# Reshaping a minibinder against a SIR2-like protein

The surface covered by this binder combines a helical patch of hydrophobic and aromatic side chains with neighbouring loops rich in aspartate. It belongs to the target, a SIR2-like domain-containing protein from Bacillaceae.

Target sequence: MSNIEKIDRLIQSLIEEVPTLDTGFAIIDKYVKSIDESVDLGHFRNQLADSYKPFEDWLNRLLEKEKVPKAILAFNIGLFESEDYIQLYITGSTEWEINDDHWAANNDYFPEGRYPDISLYSELYNLLNENFYLGLFLTISSTITYTNTYLLEHSSRFSKGVIFATGFDDGDLYNFAKKTEETITVPT

The binder is a helical protein of 94 residues that lays its first helix across this surface.

Starting binder sequence: MKVLRMLLRLFASFYSISKKSPKKREYIRKKIIDDLREAIELLKKEGENEEEVKELEEILEKIEGGVPPEELEELEDKLERVVERLMEKEQEKR

Here is the predicted structure of the unmutated complex.
Amino acid sequence: MSNIEKIDRLIQSLIEEVPTLDTGFAIIDKYVKSIDESVDLGHFRNQLADSYKPFEDWLNRLLEKEKVPKAILAFNIGLFESEDYIQLYITGSTEWEINDDHWAANNDYFPEGRYPDISLYSELYNLLNENFYLGLFLTISSTITYTNTYLLEHSSRFSKGVIFATGFDDGDLYNFAKKTEETITVPT
Amino acid sequence: MKVLRMLLRLFASFYSISKKSPKKREYIRKKIIDDLREAIELLKKEGENEEEVKELEEILEKIEGGVPPEELEELEDKLERVVERLMEKEQEKR
Repeated sequence: MSNIEKIDRLIQSLIEEVPTLDTGFAIIDKYVKSIDESVDLGHFRNQLADSYKPFEDWLNRLLEKEKVPKAILAFNIGLFESEDYIQLYITGSTEWEINDDHWAANNDYFPEGRYPDISLYSELYNLLNENFYLGLFLTISSTITYTNTYLLEHSSRFSKGVIFATGFDDGDLYNFAKKTEETITVPT
Repeated sequence: MKVLRMLLRLFASFYSISKKSPKKREYIRKKIIDDLREAIELLKKEGENEEEVKELEEILEKIEGGVPPEELEELEDKLERVVERLMEKEQEKR
């Protein structure tokens, strides 16, 4: 089994556990240790905890200033790697399909403020350079953890049934959350 | 090594390409072509990577020629082998 296939399986398993800030580090650490028990995630743990407030503030301000159209069915909490950084962004689509990622390129919600400056992603870029597969897993799992936390804490901002997905633009798309009335579920 | 990281990213793109919608698949194919050309240039500048350059050039030629979906796995395996050899070379420098 290739390293990328192992990472893909770990991300899928992590999605099923619905990680949040309260539980997410322990889940992430468990999966990283299953690959390499010697990895020390102490610094990452602190960065994960410290950067949620900026993530939350970004979305709070964004959704107040740039209202989500009612027709939006799914959000892409997307990622791309440039020469010097990892960029997080958000877009929304009036379409969604579980087995077809065409919708993630739709810009039906395309806010001006879609690009936050969150220091965790600078650290994740450094990790990507040091250990590509670890950095890939930590970037996607952190984004899932943050978005799940935000969705649970600010659920009234989103319509019932809205889907959330993440991934690098040149990699797999992971559908990781569907809003219900009181909580979130894994999309099927 | 910048080249190694580029090739690892490109390998991840190969893994995902068959799962993509037709429009996204074309985007990724163009990106793979551009990244392969840059990686080949960097490896040529570095020197001592003649075998890896030859194999990447073969992969590039097949992708540019419109490889059928059933041949993608073979190209993925070839690219993985190139990446593994470059990783071994990097470890030997340490």

All structures and judgements of binding here are computed, not measured. Each candidate carries one or more swaps in the binder and is compared with the template, the best design so far, which at first is the starting design.

## R to K at position 9 and K to R at position 19

In helix 1, binder R9 forms salt bridges with target E81 and D170 and rests against F132. Binder K19 pairs with target D8 and D172.

With both swaps, predicted binding stays about where it was, and the template is kept. The candidate cannot be placed reliably on the target, so its contacts are unknown. Both positions remain positive, which may explain the tie, although opposing effects could also cancel.

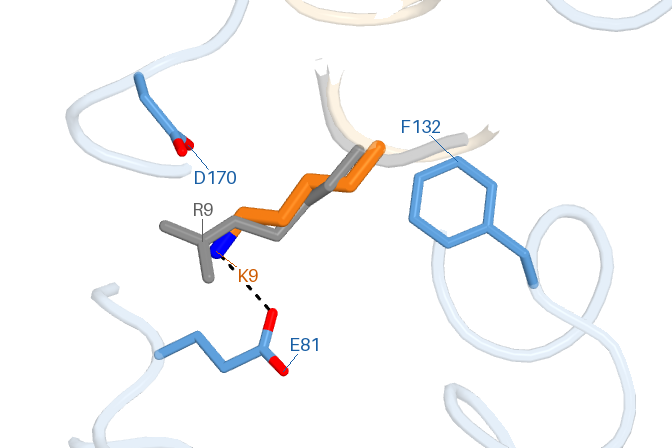
R to K at position 9 is shown near target E81, F132 and D170, with the old side chain gray, the new one orange and target residues blue. Only one of the repeated predictions is pictured each time, with dashes for its possible hydrogen bonds; the text counts only contacts that most of the models share.

## R to S at position 5

Binder R5, also in helix 1, makes a salt bridge with target E81 and a hydrogen bond to target N129, against which it also lies.

This candidate shows a loss of predicted affinity and is set aside. Its position on the target is uncertain, but serine is short and uncharged, so it probably cannot replace arginine's reach or its attraction to a carboxylate.

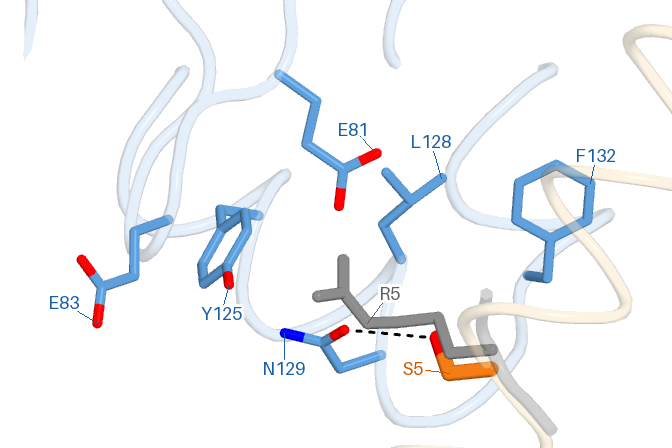
R to S at position 5 is shown with target residues including E81, Y125 and N129.

## K to I at position 20

In the loop after helix 1, binder K20 pairs with target D101 and donates a hydrogen bond to the backbone of target G171.

Introducing isoleucine is predicted to lower binding, so the template stands. No dependable arrangement of the complex emerges. A branched hydrocarbon may be a poor neighbour for these polar, acidic loops.

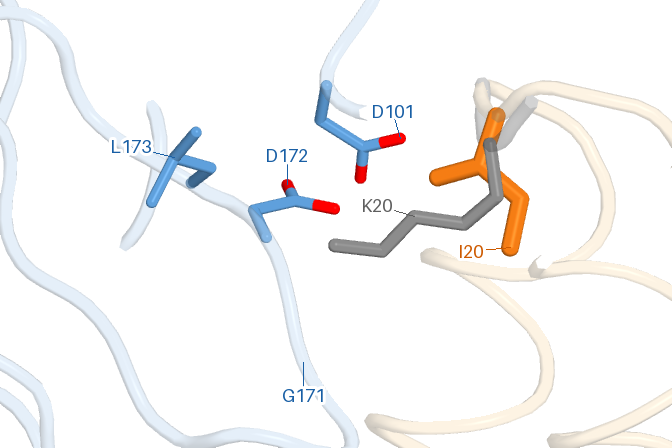
K to I at position 20 is laid onto the template's pose beside target D101, G171 and D172.

## S to A at position 16 and K to I at position 31

Binder S16 in helix 1 sits against target G171 and D172, while binder K31 in helix 2 forms a salt bridge with target D170.

According to the prediction, these swaps make the binder worse at holding the target, and neither is kept. The new contacts are unresolved. Each swap removes a polar group facing the same acidic loop, so either could be responsible.

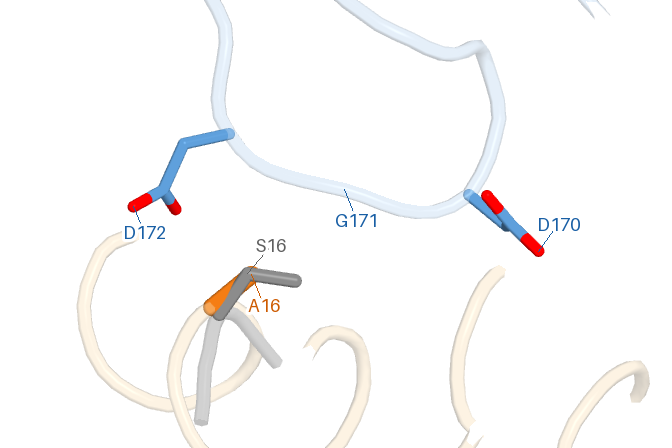
S to A at position 16 is shown beside target D170, G171 and D172.

## R to E at position 5 and K to F at position 19

Both original residues meet acids: binder R5 pairs with target E81, and binder K19 with target D8 and D172.

The prediction classes this candidate as affinity-reducing, and it is dropped. Without a trustworthy model of the complex, the explanation rests on chemistry. Glutamate may repel target E81, and phenylalanine offers the aspartates no countercharge.

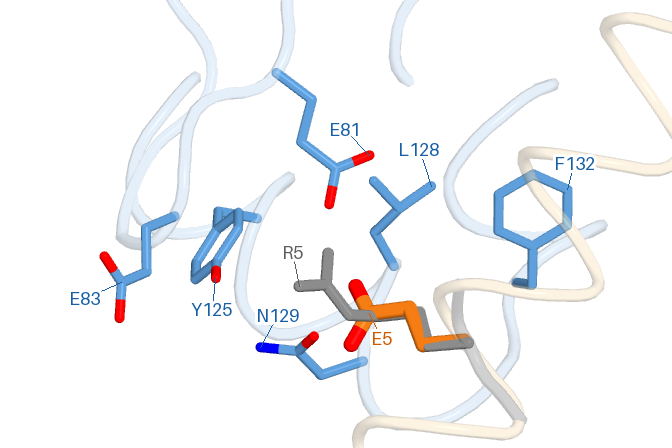
R to E at position 5 is overlaid on the template's pose near target E81, E83 and N129.

## R to N at position 5 and Y to E at position 15

Binder R5 engages target E81 and N129. Further along helix 1, binder Y15 lies across target I4, E5 and D8 and hydrogen-bonds to D8.

Together, these swaps in the binding region are expected to disfavor binding, and the template is unchanged. How the candidate sits is unclear. Asparagine gives up a positive charge, while glutamate would replace an aromatic ring with an acid among other acids; both are plausible costs.

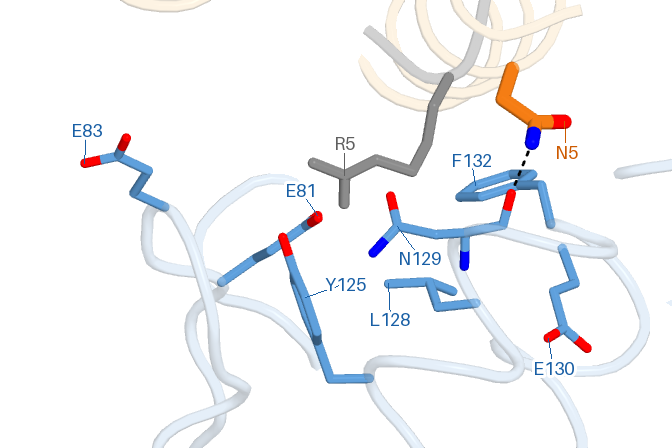
R to N at position 5 is shown among target residues including E81, L128 and N129.

## R to E at position 5 and S to V at position 21

This candidate reverses the charge of binder R5, the partner of target E81. It also replaces binder S21, a loop residue that touches target H102 and hydrogen-bonds through its backbone to target D101.

Predicted binding goes down, and the swaps are discarded. The model is too uncertain to supply contacts. Every replacement of binder R5 so far accompanies a loss, which points to the arginine, though valine may also disturb the loop.

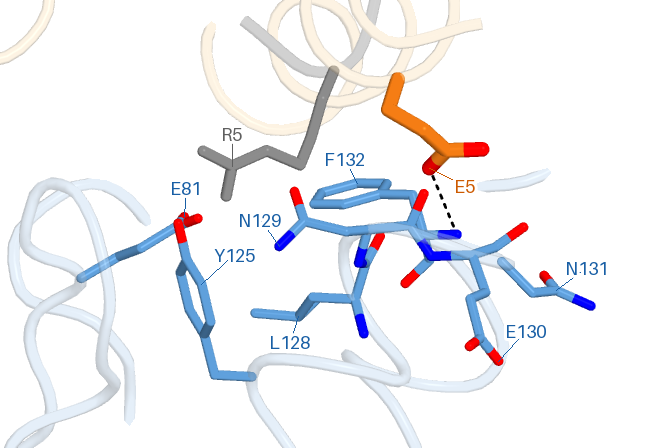
R to E at position 5 is shown near target E81, N129 and F132.

## S to A at position 16 and S to P at position 21

Binder S16 contacts target G171 and D172, and binder S21 contacts target D101 and H102.

The result is a loss of predicted affinity, so the starting design remains the template. No reliable geometry is available. Alanine lacks serine's hydroxyl, and proline restricts the backbone and removes its amide hydrogen, so either might spoil the fit to the target's loops.

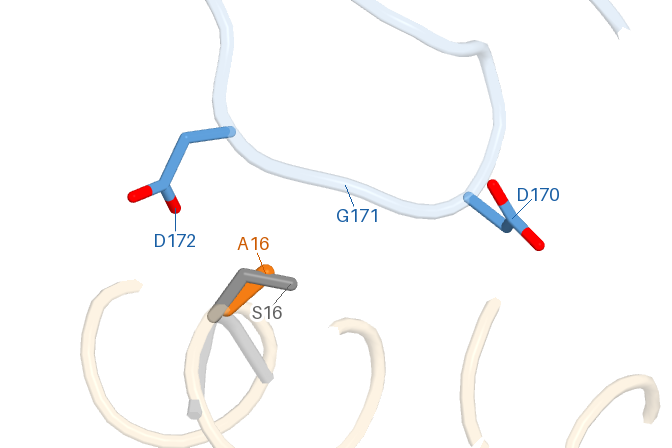
S to A at position 16 is shown with target D170, G171 and D172.

## L to Y at position 8 and A to V at position 12

These helix 1 residues face the hydrophobic patch. Binder L8 rests on target F132 and Y133, and binder A12 on target I4 and F132.

Introducing the pair is predicted to raise binding greatly, and this candidate becomes the template. Binder Y8 keeps the same aromatic neighbours, and binder V12 lies against target F132. Elsewhere, binder K2 gains a salt bridge with target E83, and binder R9 reaches target F168. Binder F11 loses its packing against target S2 and I4, and binder S13 its hydrogen bond to the target D170 backbone.

The larger side chains probably fill the patch better and reseat the helix, but their separate contributions are unknown.

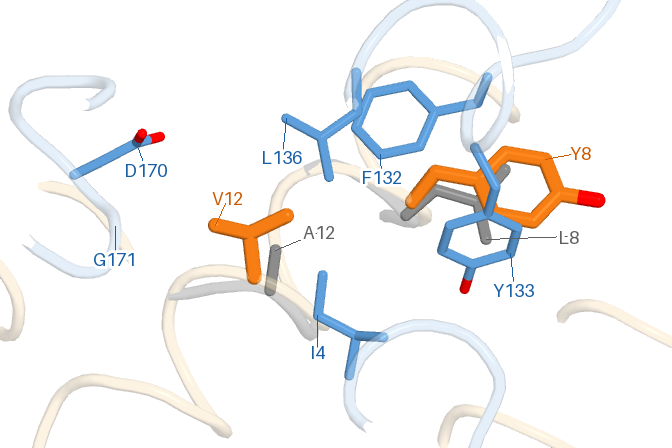
L to Y at position 8 and A to V at position 12 are shown near target I4, F132, Y133 and L136.

## K to S at position 20

In the new template, binder K20 still pairs with target D101 and bonds to the target G171 backbone.

According to the prediction, serine makes the binder far better at holding the target, and the swap is carried forward. Binder S20 itself only grazes target D101. Binder S16, however, trades a hydrogen bond to the target D170 backbone for bonds to the backbones of target G171 and D172 and the side chain of D172.

A small polar residue may let the end of the helix settle against this loop. That would fit the earlier loss with bulky, nonpolar isoleucine, although that swap is made on a different template. A salt bridge can evidently be dispensable.

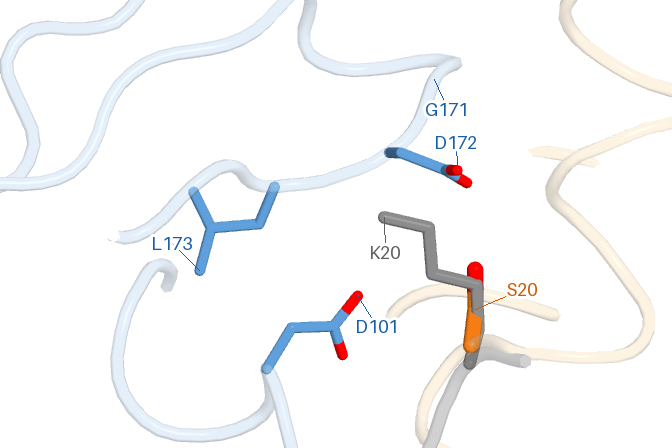
K to S at position 20 is shown beside target D101, G171, D172 and L173.

## F to E at position 11 and K to R at position 19

Binder F11 in helix 1 now only brushes target I4 and Y133, and binder K19 pairs with target D172.

This candidate is classed as affinity-enhancing in the prediction and becomes the template. Binder E11 lies against target I4 and Y133 and hydrogen-bonds to the tyrosine. Binder R19 forms salt bridges with target D8 and D172. In helix 4, binder E76 and E80 gain hydrogen bonds to target S2 and N3, respectively.

Glutamate can accept a bond from a tyrosine hydroxyl, and arginine's broad guanidinium group can span neighbouring acids. Either or both may explain the gain.

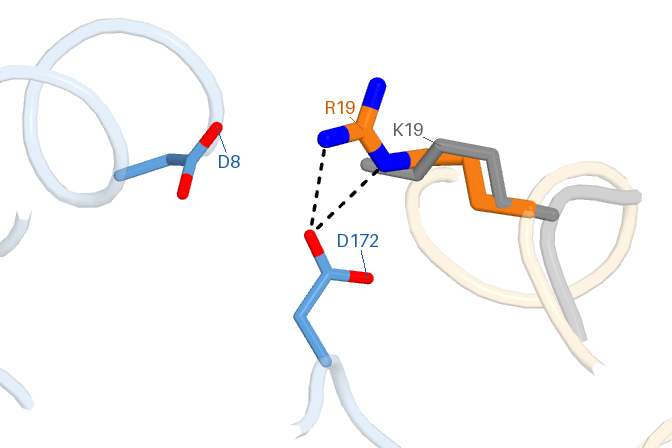
K to R at position 19 is shown with target D8 and D172.

## S to T at position 13 and E to F at position 73

Binder S13 in helix 1 hydrogen-bonds to target D170, whereas binder E73 in helix 4 has no consistent partner on the target.

The swaps have a roughly neutral influence on predicted binding and are not adopted. Binder T13 bonds to the target D170 backbone, and binder F73 just reaches target E5. Other contacts shift: target I4, for example, gains binder E76 as a neighbour but loses binder V12. Such exchanges may balance out.

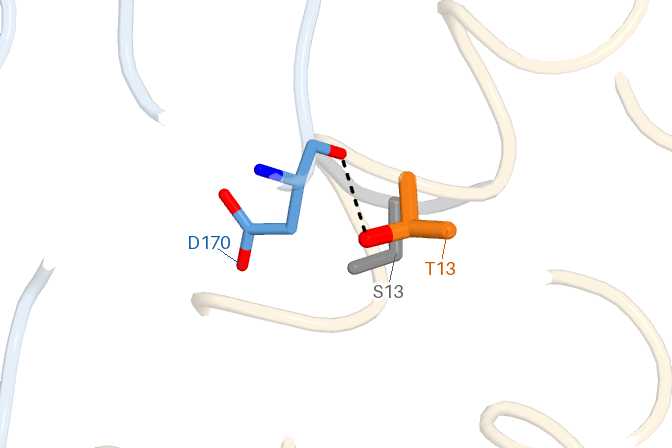
S to T at position 13 is shown beside target D170.

## S to T at position 13 and Y to F at position 15

Binder S13 bonds to target D170. Binder Y15 covers target I4, E5 and D8, with a hydrogen bond to D8.

Here predicted binding falls, and the template stays. Binder T13 again bonds to the target D170 backbone. Binder F15 keeps the ring's contacts and adds target D172, but loses the bond to D8. Since threonine also appears in the preceding, neutral candidate, the missing tyrosine hydroxyl is the likelier cause, though it is not tested alone.

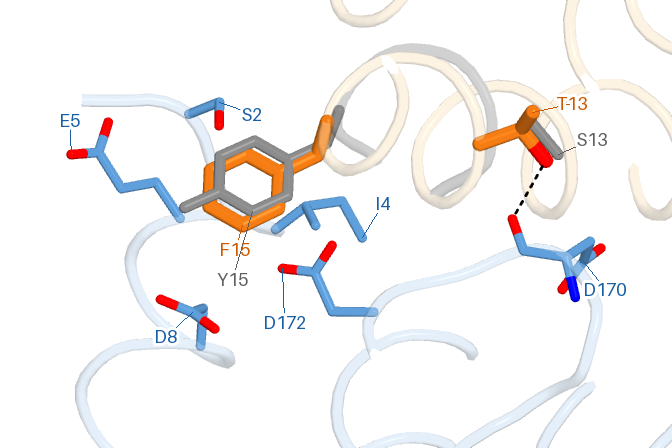
Y to F at position 15 and S to T at position 13 are shown near target I4, E5, D8, D170 and D172.

## S to K at position 16 and S to F at position 21

Binder S16 hydrogen-bonds to target G171 and D172. Binder S21 bonds to target D101 and leans on H102.

The candidate suffers a large loss of predicted affinity and is rejected. Binder K16 retains the bond to target G171 and pairs with D101, but no longer bonds to D172. Binder F21 merely skims target N99, and binder R19 loses its salt bridge with target D8. The bulky replacements probably disrupt a close fit that the new charge pair cannot make up for.

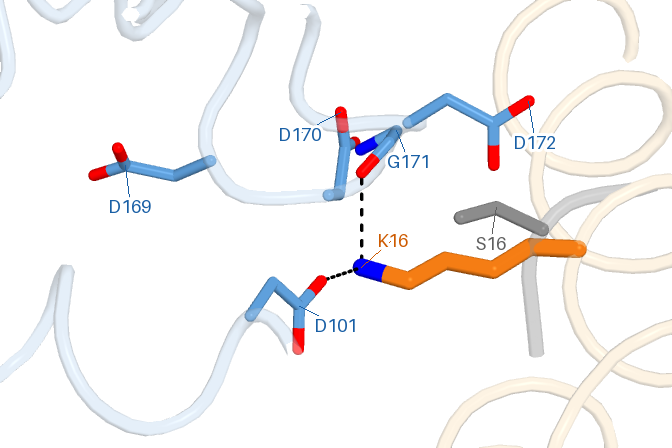
S to K at position 16 is shown near target D101, D170, G171 and D172.

## V to T at position 12 and E to R at position 80

Binder V12 nestles against target I4 and F132, while binder E80 hydrogen-bonds to the backbone and side chain of target N3.

Introducing these swaps is expected to lower binding sharply, so neither is retained. Binder T12 makes only glancing contact with target I4, F132, L136 and D170, and binder R80 scarcely meets target S2. Binder E76 also loses its bond to target S2. Threonine may be too polar for the patch, and arginine cannot accept hydrogen bonds as glutamate does; the blame could lie with either.

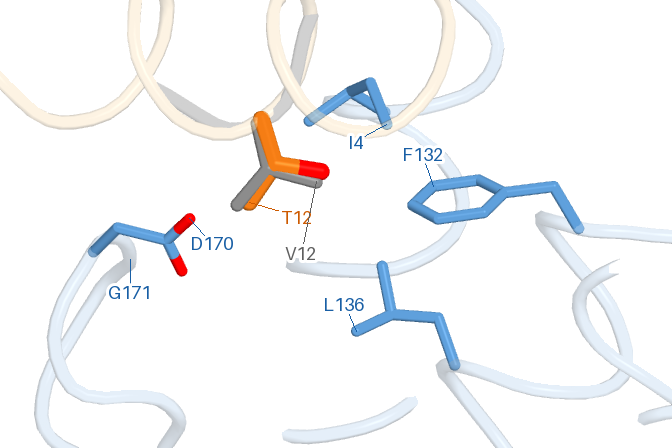
V to T at position 12 is shown among target I4, F132, L136 and D170.

## Y to F at position 27 and E to R at position 38

In helix 2, binder Y27 lies against target D169 and D170, and binder E38 makes no lasting target contact.

According to the prediction, the binder is about as good at holding the target as before, and the template is kept. Binder F27 still meets target D170 but not D169, binder R38 finds no steady partner, and binder R5 loses its packing against target N129. Neither this hydroxyl nor this charge appears to matter much.

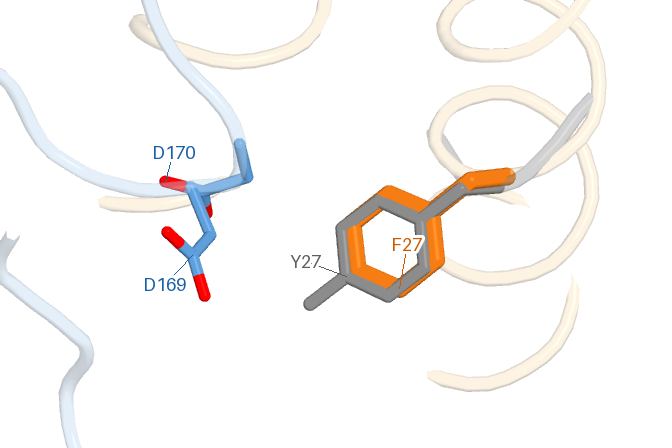
Y to F at position 27 is shown beside target D169 and D170.

## The resulting design

The best design carries L to Y at position 8, F to E at position 11, A to V at position 12, K to R at position 19 and K to S at position 20. Its predicted binding is far better than that of the starting design, and its interface is modelled with confidence.

Final binder sequence: MKVLRMLYRLEVSFYSISRSSPKKREYIRKKIIDDLREAIELLKKEGENEEEVKELEEILEKIEGGVPPEELEELEDKLERVVERLMEKEQEKR

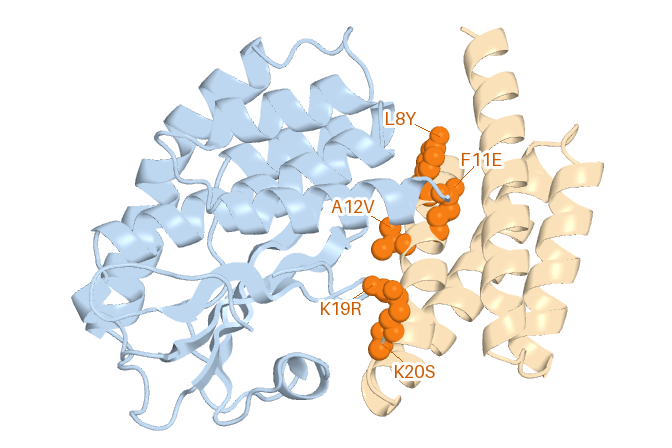
The whole final complex is shown with the target pale blue, the binder pale orange and the side chains that differ from the start as orange spheres.

## What this target wants from a binder

The predictions favor a first helix that combines hydrophobic packing with long, positive side chains. Binder Y8 and V12 cover target I4, F132 and Y133, with binder E11 bonding at the edge of the patch. Arginines at binder positions 5, 9 and 19 meet target E81, D170, D8 and D172, and tyrosine at position 15 supplies both a ring and a hydroxyl.

Close to the target's acidic loops, the predictions favor small polar residues, with serine at binder positions 16, 20 and 21. From helix 2, binder K24 and K31 pair with target D101 and D170, while binder E76 and E80 offer hydrogen-bond acceptors near the start of the target chain.

The clearest things to avoid are losing the arginine at binder position 5 and placing isoleucine at position 20. On the less direct evidence of paired swaps, the predictions also disfavor bulky or nonpolar residues at positions 16 and 21, loss of the tyrosine at 15, a polar side chain at 12 and a positive charge at 80.